The target in this talk was the DUF306 domain-containing protein from Nonlabens. Every structure and every outcome you'll hear about was computed, and no experiment stands behind any of them.

Target sequence: MKNLLSISLIALLTFSLTSCDETRQVLNTGSRVELNGTYNVEVLNGAKVNNGATIIFNGLGKTVSGNAGCNTYNATFTVENFQLNIGDVALTRKSCADMSKENEFIAALDKVNSYQKNGSTLTLLAANGATLISAKAAN

Starting binder, a minibinder and our first current lead: MLEKFKEIFKDMPGEKYLVEKGKLKAYFADIYKGKKLVEIMVLEIEVDGEKAYFVNVWKSKDPDKPGDLIFSEIVKNEKELKELLEKIRKAVQ

Structure prediction before any mutation:
Amino acid sequence: MKNLLSISLIALLTFSLTSCDETRQVLNTGSRVELNGTYNVEVLNGAKVNNGATIIFNGLGKTVSGNAGCNTYNATFTVENFQLNIGDVALTRKSCADMSKENEFIAALDKVNSYQKNGSTLTLLAANGATLISAKAAN
Amino acid sequence: MLEKFKEIFKDMPGEKYLVEKGKLKAYFADIYKGKKLVEIMVLEIEVDGEKAYFVNVWKSKDPDKPGDLIFSEIVKNEKELKELLEKIRKAVQ
């Protein structure tokens, strides 16, 4: 009976030491990739959308690209002082039956000032803190 | 200048055009194969202070709908860009 209590105390101490190492390793890994990956747009200016819009960040090239609903787009981005700025957007020139959500999406990209990541959800925010776009990481 | 690459896709049906806005320099080639669409996009970028090129290729079974990204690569100079676009041209034919 007494030996079980002593073993439990030793295991608790070793458990704490390994936790510190894992925390350091996670922090170092996270600092190498700021914005990278594919996100499926789910919310635009507070309304749900299902028009196939995507946001693809290339962290090495500092590019953002995707489908805006009808057309495909390319831009560059910068991250500086905890803020995100998306540059001028180049679009393909297809015509689709309903261009209104695409136009709204492109206008929202122009307003992006910062971002938040919470799990698999990416949120793009205007300068006043209003949510412009909410997108889910693609598998 | 991305304009020099317009010759690579000139014989294929569809529009080819340049977009320049401020620092943005981009080239697009839309290639129609019946109702299918292949879009090649080239964006002039900077990596570690050096000019480079971001290339992506999109394919759509219906040009009225979003396409799928099928290829993406960064190449570091005009020679590599030309070689890559020639390979893409052959693959799209």

## Design 1: L24V

The first mutation, L24V, sat on the binder's second strand. Its predicted affinity flag read down, and by a large margin, so the starting binder remained the current lead. Leu24 had rested against the target's Asp88 and Ala90. Val24 kept Asp88 but lost Ala90. Valine is the smaller side chain, so it probably filled this spot less well. Nearby, the binder's Glu39 gained a salt bridge to the target's Lys94, which evidently didn't make up the difference.

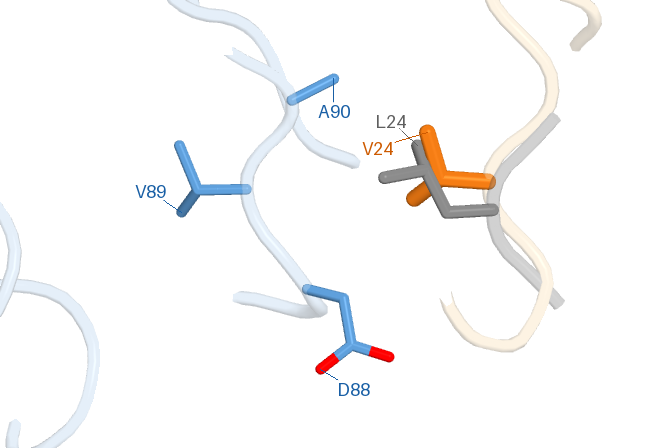
Close-up of L24V, with the old side chain in gray, the new one in orange, and the target's Asp88, Val89 and Ala90 in blue. Only one of the repeated predictions is pictured each time, with dashes for its possible hydrogen bonds; some don't hold up in repeat predictions, and the text doesn't count them.

## Design 2: Y17F + K21N

Both of these mutations were on the binder's first strand. Swapped into the current lead, the pair was predicted to impair binding, and the lead stayed put. Tyr17 had lain against the target's Arg93 and used its side chain to hydrogen-bond that residue's backbone. Phe17 still covered Arg93, and reached Thr92, but it has no hydroxyl and the hydrogen bond was gone. Lys21 had contacted Asp88 and hydrogen-bonded the backbone of Val89; the shorter Asn21 only grazed Asp88. Losing those two polar links may explain the drop, though we can't say which mattered more.

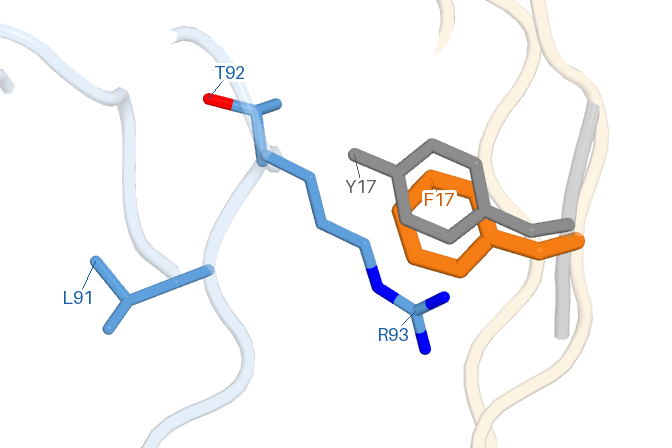
Close-up of Y17F, with the target's Leu91, Thr92 and Arg93.

## Design 3: F54E + I70T

Here the binder was modified through F54E on strand four and I70T on strand five, and its predicted affinity fell. The lead was unchanged. Phe54 had been nestled against the target's Thr63 and Asn74. Glu54 held on to Thr63, even adding a hydrogen bond, but let go of Asn74. Residue 70 had no steady contact with the target before or after. One plausible reading is that a charged side chain was a poor stand-in for a broad aromatic ring. The binder's Met41 and Leu43 also lost contacts, and the two mutations were never separated.

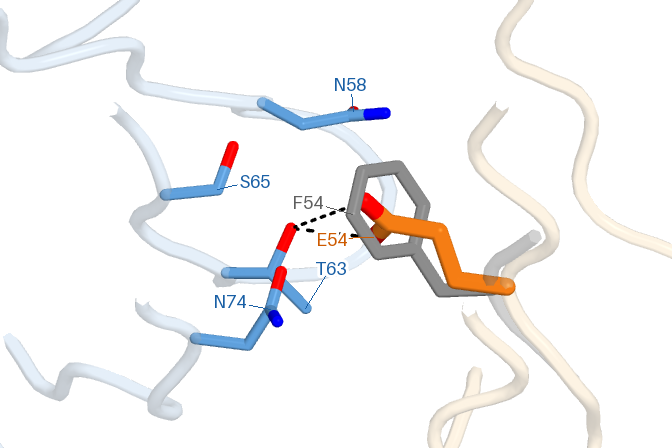
Close-up of F54E, with the target's Asn58, Thr63, Ser65 and Asn74.

## Design 4: E39A + F54I

With E39A on strand three and F54I on strand four in place, predicted binding was far weaker than for the current lead, which we kept. Glu39 had hydrogen-bonded the target's Thr92 and lain against it; Phe54 had covered Thr63 and Asn74. For the double mutant, the model never settled on a trustworthy placement, so there were no new contacts to compare. We can note that alanine can't make glutamate's side-chain hydrogen bond, and that isoleucine has no aromatic ring. How much each change cost stayed unknown.

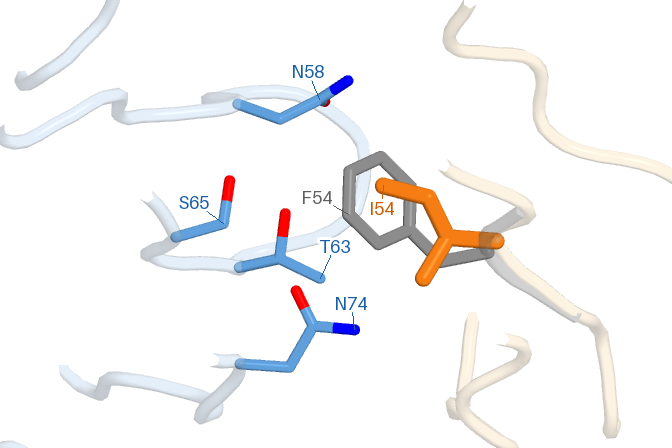
Close-up of F54I, the variant laid onto the earlier design's pose, with the target's Asn58, Thr63, Ser65 and Asn74.

## Design 5: F5L + G67A

F5L fell in the binder's first helix, and G67A in a loop. The affinity flag, again a prediction, read up, and this double mutant became the current lead. Residue 5 had no steady target contact in either form. Gly67 had just brushed the target's Asn67, whereas Ala67 hydrogen-bonded it through its own backbone. Elsewhere, the binder's Glu15 formed a salt bridge with the target's Arg93, and Leu24 reached Val89. Met41 and Leu43 gave up some contacts. The new polar links may have helped, but the improvement belongs to the pair, not to either mutation alone.

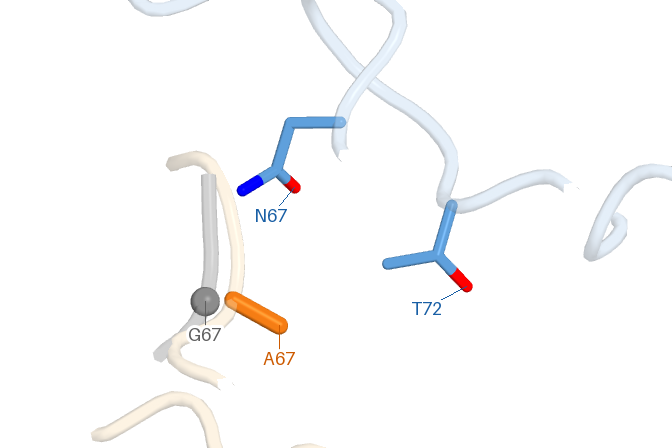
Close-up of G67A, with the target's Asn67 and Thr72.

## Design 6: K21M

Next came K21M, a single mutation on strand one. Swapped into the new lead, it was predicted to impair binding badly, and it was not carried forward. Lys21 had sat against the target's Asp88 while its side chain hydrogen-bonded the backbone of Val89. Met21 still touched Asp88, but it has neither the positive charge nor the means to make that hydrogen bond, which is a likely reason for the fall. The binder's Leu24 also lost Asp88 and Val89, and Asn56 lost its hydrogen bond to the target's Asn74.

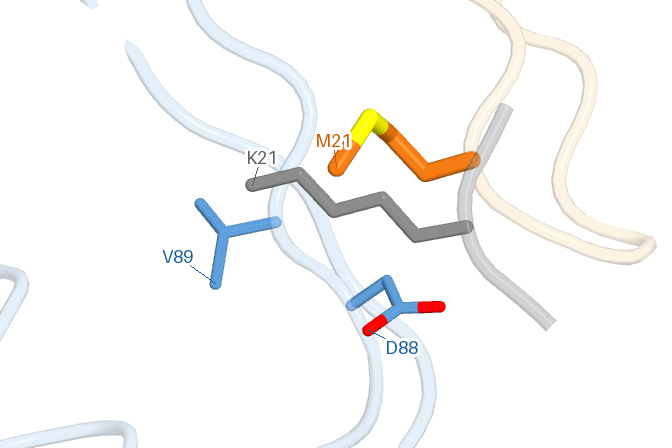
Close-up of K21M, with the target's Asp88 and Val89.

## Design 7: L2F

It was through L2F, near the start of the first helix, that the binder was modified next, and its predicted affinity fell. The lead stood. Neither Leu2 nor Phe2 had a steady contact with the target. In fact, the modelled interface gained something: Met41 touched Thr72 and Tyr73, and Leu43 touched Asn74. So the contacts don't explain this result. A larger side chain may have disturbed the binder itself, but nothing here shows that.

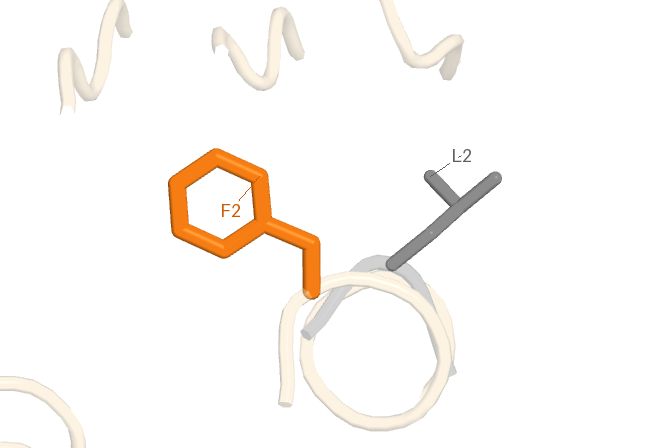
Close-up of L2F, where no target residue is close enough to be drawn.

## Design 8: E46T + E73R

With E46T on strand three and E73R on strand five in place, binding was predicted to be weaker than for the current lead, so we moved on without them. Glu46 had only skimmed the target's Gly61, and Thr46 did the same. Residue 73 made no steady contact either way. Both mutations removed a negative charge, and one added a positive charge, but the contacts gave no clear reason for the loss.

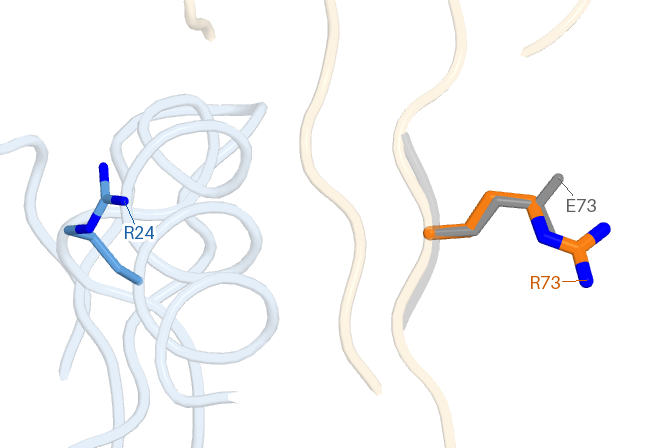
Close-up of E73R, with the target's Arg24.

## Design 9: S72D

S72D was a single mutation on strand five. Its predicted affinity flag read up, and it became the current lead, carrying F5L and G67A along with it. Ser72 had made no steady contact with the target; Asp72 came just close enough to brush Ile56. That's a thin contact, and an acid gains little from a greasy neighbor, so the contacts don't really account for the improvement. What we can say is that the model favored aspartate over serine here.

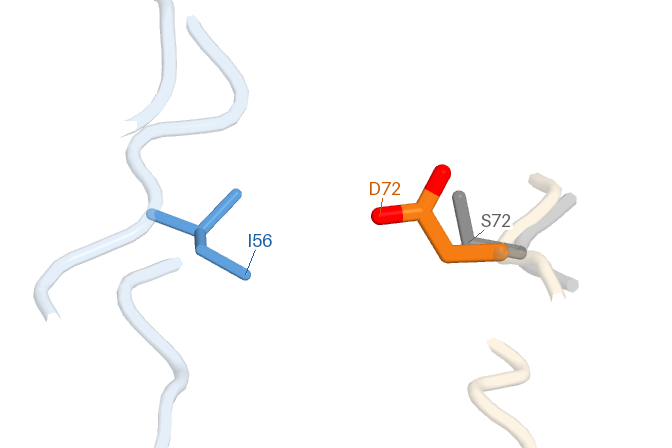
Close-up of S72D, with the target's Ile56.

## Design 10: D30E + D72Q

D30E, on strand two, was paired with D72Q, on strand five. Swapped into the current lead, they were predicted to impair binding, and Asp72 stayed. Glu30 came within light reach of the target's Arg93, where Asp30 had no steady contact. Gln72 gave up Ile56 and hydrogen-bonded Asn58 instead. That looks like a gain on paper, yet the prediction went the other way. The binder's Val47 also lost its contact with Leu60. Perhaps the negative charge at 72 was worth keeping, but D30E clouds the comparison.

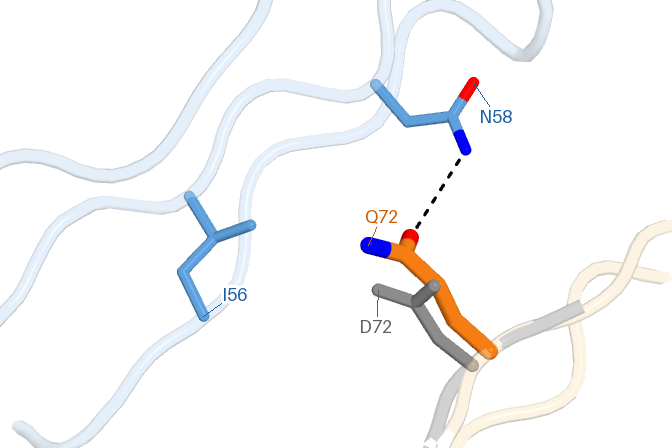
Close-up of D72Q, with the target's Ile56 and Asn58.

## Design 11: L24V

L24V came up again, this time in the newer background. It was through this one mutation that the binder was modified, and its predicted affinity fell, though less steeply than at the first attempt. The lead was kept. Leu24 now lay against the target's Asp88, Val89 and Ala90, and Val24 held only Asp88. Again, the smaller side chain probably left part of the site uncovered. Val47 also lost Leu60, and Phe54 lost Asn58.

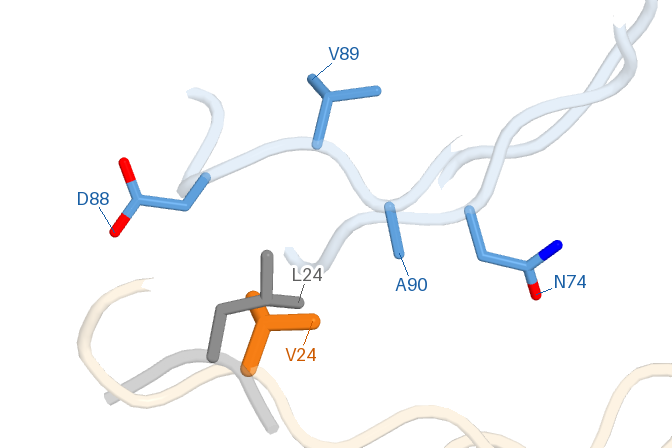
Close-up of L24V in the newer lead, with the target's Asn74, Asp88, Val89 and Ala90.

## Design 12: F54N + N56Q

With F54N and N56Q in place, both on strand four, predicted binding was weaker than for the current lead, which didn't change. Phe54 had covered the target's Asn58 and Thr63; Asn54 merely skimmed Thr63. Asn56 had hydrogen-bonded Asn74, and the longer Gln56 switched to Ser65. One hydrogen bond replaced another, so the lost aromatic surface at 54 is the more visible change. Still, the mutations came together, and Phe28 and Val47 each lost a contact too.

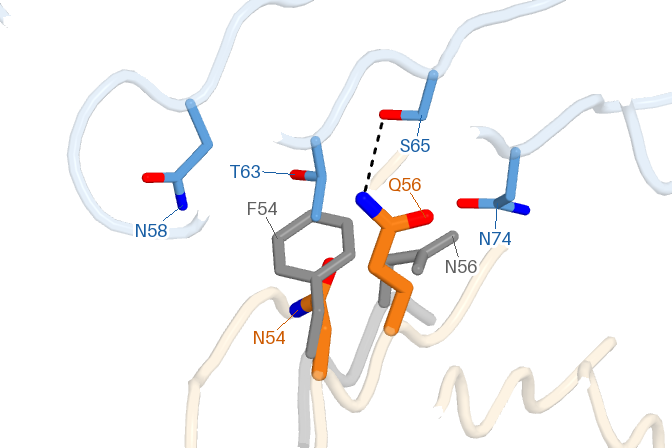
Close-up of F54N and N56Q, with the target's Asn58, Thr63, Ser65 and Asn74.

## Design 13: F28K

F28K was on strand two. The predicted affinity flag read down, and steeply, so Phe28 stayed in the lead. Phe28 had spread over the target's Ala90, Leu91 and Thr92. Lys28 kept only Thr92. A charged, flexible chain is a likely mismatch for the greasy side chains of Ala90 and Leu91. The neighboring Leu24 also came away from Asp88 and Val89.

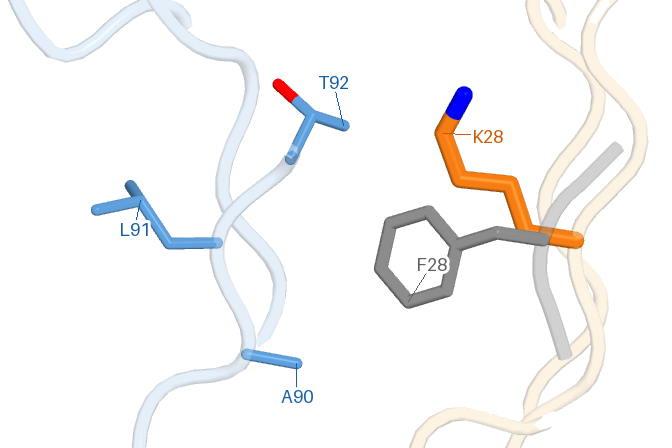
Close-up of F28K, with the target's Ala90, Leu91 and Thr92.

## Design 14: D64F + A67L

These two mutations shared a loop. Swapped into the current lead, they were predicted to impair binding severely, and the lead held. Asp64 had skimmed the target's Cys96, and Phe64 had no steady contact. Leu67 stayed near Asn67, Thr72 and Lys94, as lightly as Ala67 had. Val47 lost Leu60. Those are small changes for such a large drop, so the contacts leave it mostly unexplained. Added bulk in the loop is one possibility.

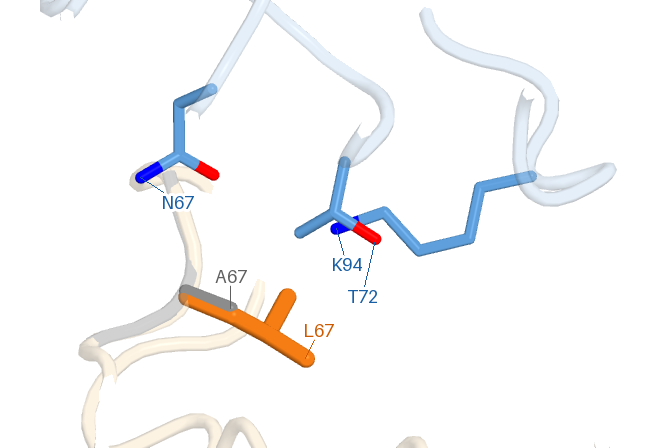
Close-up of A67L, the old binder laid onto the new pose, with the target's Asn67, Thr72 and Lys94.

## Design 15: Y17K + L24K

Next, the binder was modified through Y17K on strand one and L24K on strand two, and its predicted affinity fell sharply. Neither was kept. Tyr17 had lain against the target's Arg93, and Leu24 against Asp88, Val89 and Ala90. The model found no reliable placement for the double mutant, so its contacts can't be read. Putting a lysine near Arg93 invites repulsion between like charges, which may be part of the story.

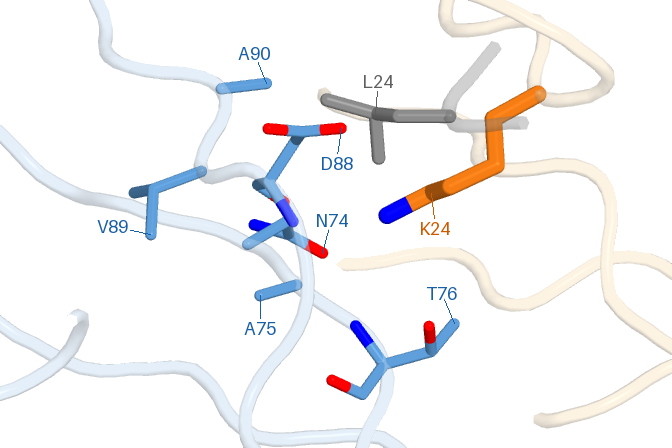
Close-up of L24K, the variant laid onto the earlier design's pose, with the target's Asn74, Ala75, Thr76, Asp88, Val89 and Ala90.

## Design 16: L24H + A67R

With L24H on strand two and A67R in the loop, predicted binding was far weaker than for the current lead, which survived again. Yet the new side chains were busy. His24 hydrogen-bonded the target's Asn74 and touched Ala75, Asp88 and Ala90, but lost Val89. Arg67 hydrogen-bonded the backbone of Cys70, leaned on Thr72, and bonded Asn67 through its own backbone. Meanwhile, the binder's Asn56 lost its bond to Asn74, and Lys65 lost its backbone bond to Lys94. Those losses may have contributed, but the contacts don't settle it.

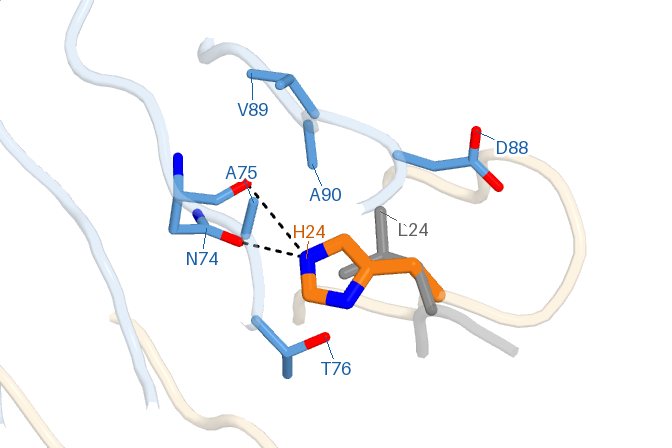
Close-up of L24H, with the target's Asn74, Ala75, Thr76, Asp88, Val89 and Ala90.

## Design 17: W58Y

W58Y was a single mutation on strand four. The predicted affinity flag read flat, and Trp58 stayed in the lead. Trp58 had covered the target's Ile56, Gly66 and Thr72; Tyr58 gave up Ile56 and kept the other two. Tyrosine is smaller but still aromatic, and that may have been enough here.

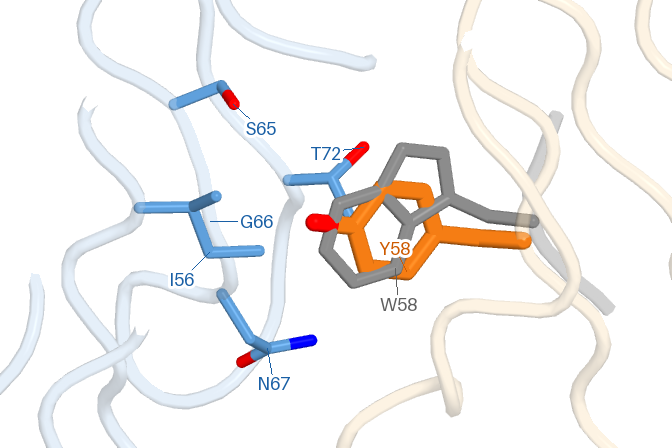
Close-up of W58Y, with the target's Ile56, Ser65, Gly66, Asn67 and Thr72.

## Design 18: P63R

P63R was a loop mutation. Swapped into the current lead, it was predicted to leave binding essentially unaltered, and the lead kept its proline. Pro63 had hydrogen-bonded the target's Lys94 through its backbone; Arg63 only brushed that residue. Phe54 also lost Asn58. Since the prediction hardly moved, that backbone bond may not have counted for much.

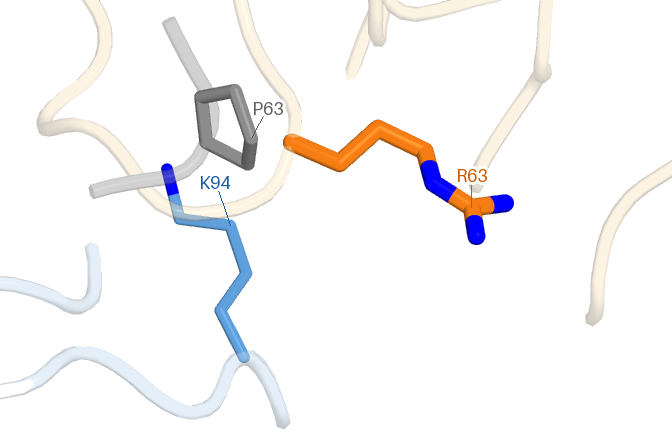
Close-up of P63R, with the target's Lys94.

## Design 19: L5M + F54N

L5M in the first helix joined F54N on strand four. Through these the binder was modified, and its predicted affinity fell, leaving the lead as it was. Residue 5 again had no steady target contact. Phe54 had covered Asn58 and Thr63, and Asn54 kept only Thr63. A small polar side chain probably replaced the ring poorly, though L5M may have played a part. Phe28 lost Leu91, and Val47 lost Leu60.

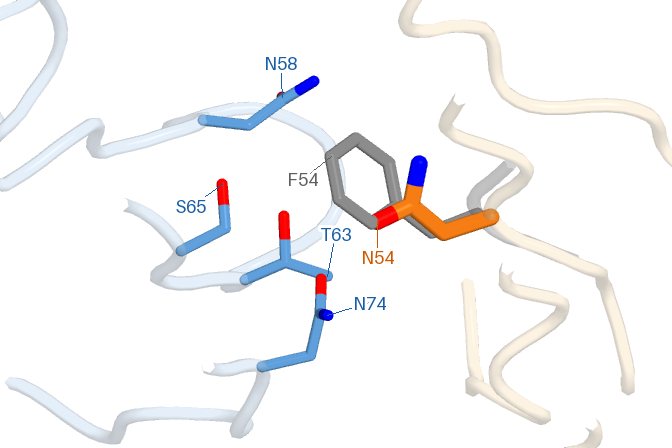
Close-up of F54N, with the target's Asn58, Thr63, Ser65 and Asn74.

## The overall best

That was the last design. The overall best was the lead from S72D, which also carried F5L and G67A, and it was predicted to bind far better than the starting binder.

Final binder sequence: MLEKLKEIFKDMPGEKYLVEKGKLKAYFADIYKGKKLVEIMVLEIEVDGEKAYFVNVWKSKDPDKPADLIFDEIVKNEKELKELLEKIRKAVQ

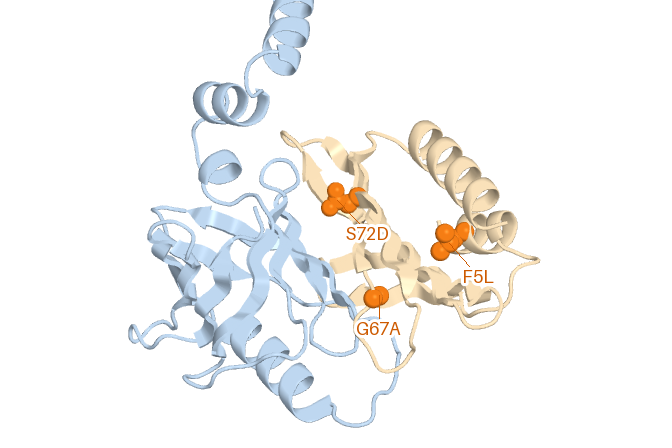
The whole final complex, with the target in pale blue, the binder in pale orange, and the side chains that differ from the start as orange spheres.

## What this target wants from a binder

The predictions favor a greasy center with well-placed polar contacts around it. At 24, keep leucine against the target's Asp88, Val89 and Ala90: valine lost both times it was tried alone, and histidine and lysine lost in pairs. At 28, keep phenylalanine over Ala90, Leu91 and Thr92, and avoid lysine.

At 21, lysine suits Asp88 and the backbone of Val89; methionine alone was costly, and asparagine lost alongside Y17F. Tyrosine at 17 is the safer choice beside Arg93, though its replacements were only tested in pairs. The same caution covers Glu39, near Thr72 and Thr92.

At 54, a large aromatic ring looks best by Asn58 and Thr63: glutamate, isoleucine and asparagine all lost, always with a partner mutation. Position 58 accepts tryptophan or tyrosine, and 63 tolerates arginine.

At 67, alanine came in with a gain, while leucine and arginine came in with large losses, all in pairs, so small seems wise. Aspartate at 72 beat serine outright, and glutamine lost in company with D30E. Finally, don't judge a mutation by its new hydrogen bonds alone, and don't assume that residues away from the target, such as Leu2, are free to change. Whether any of these designs really binds is still unknown.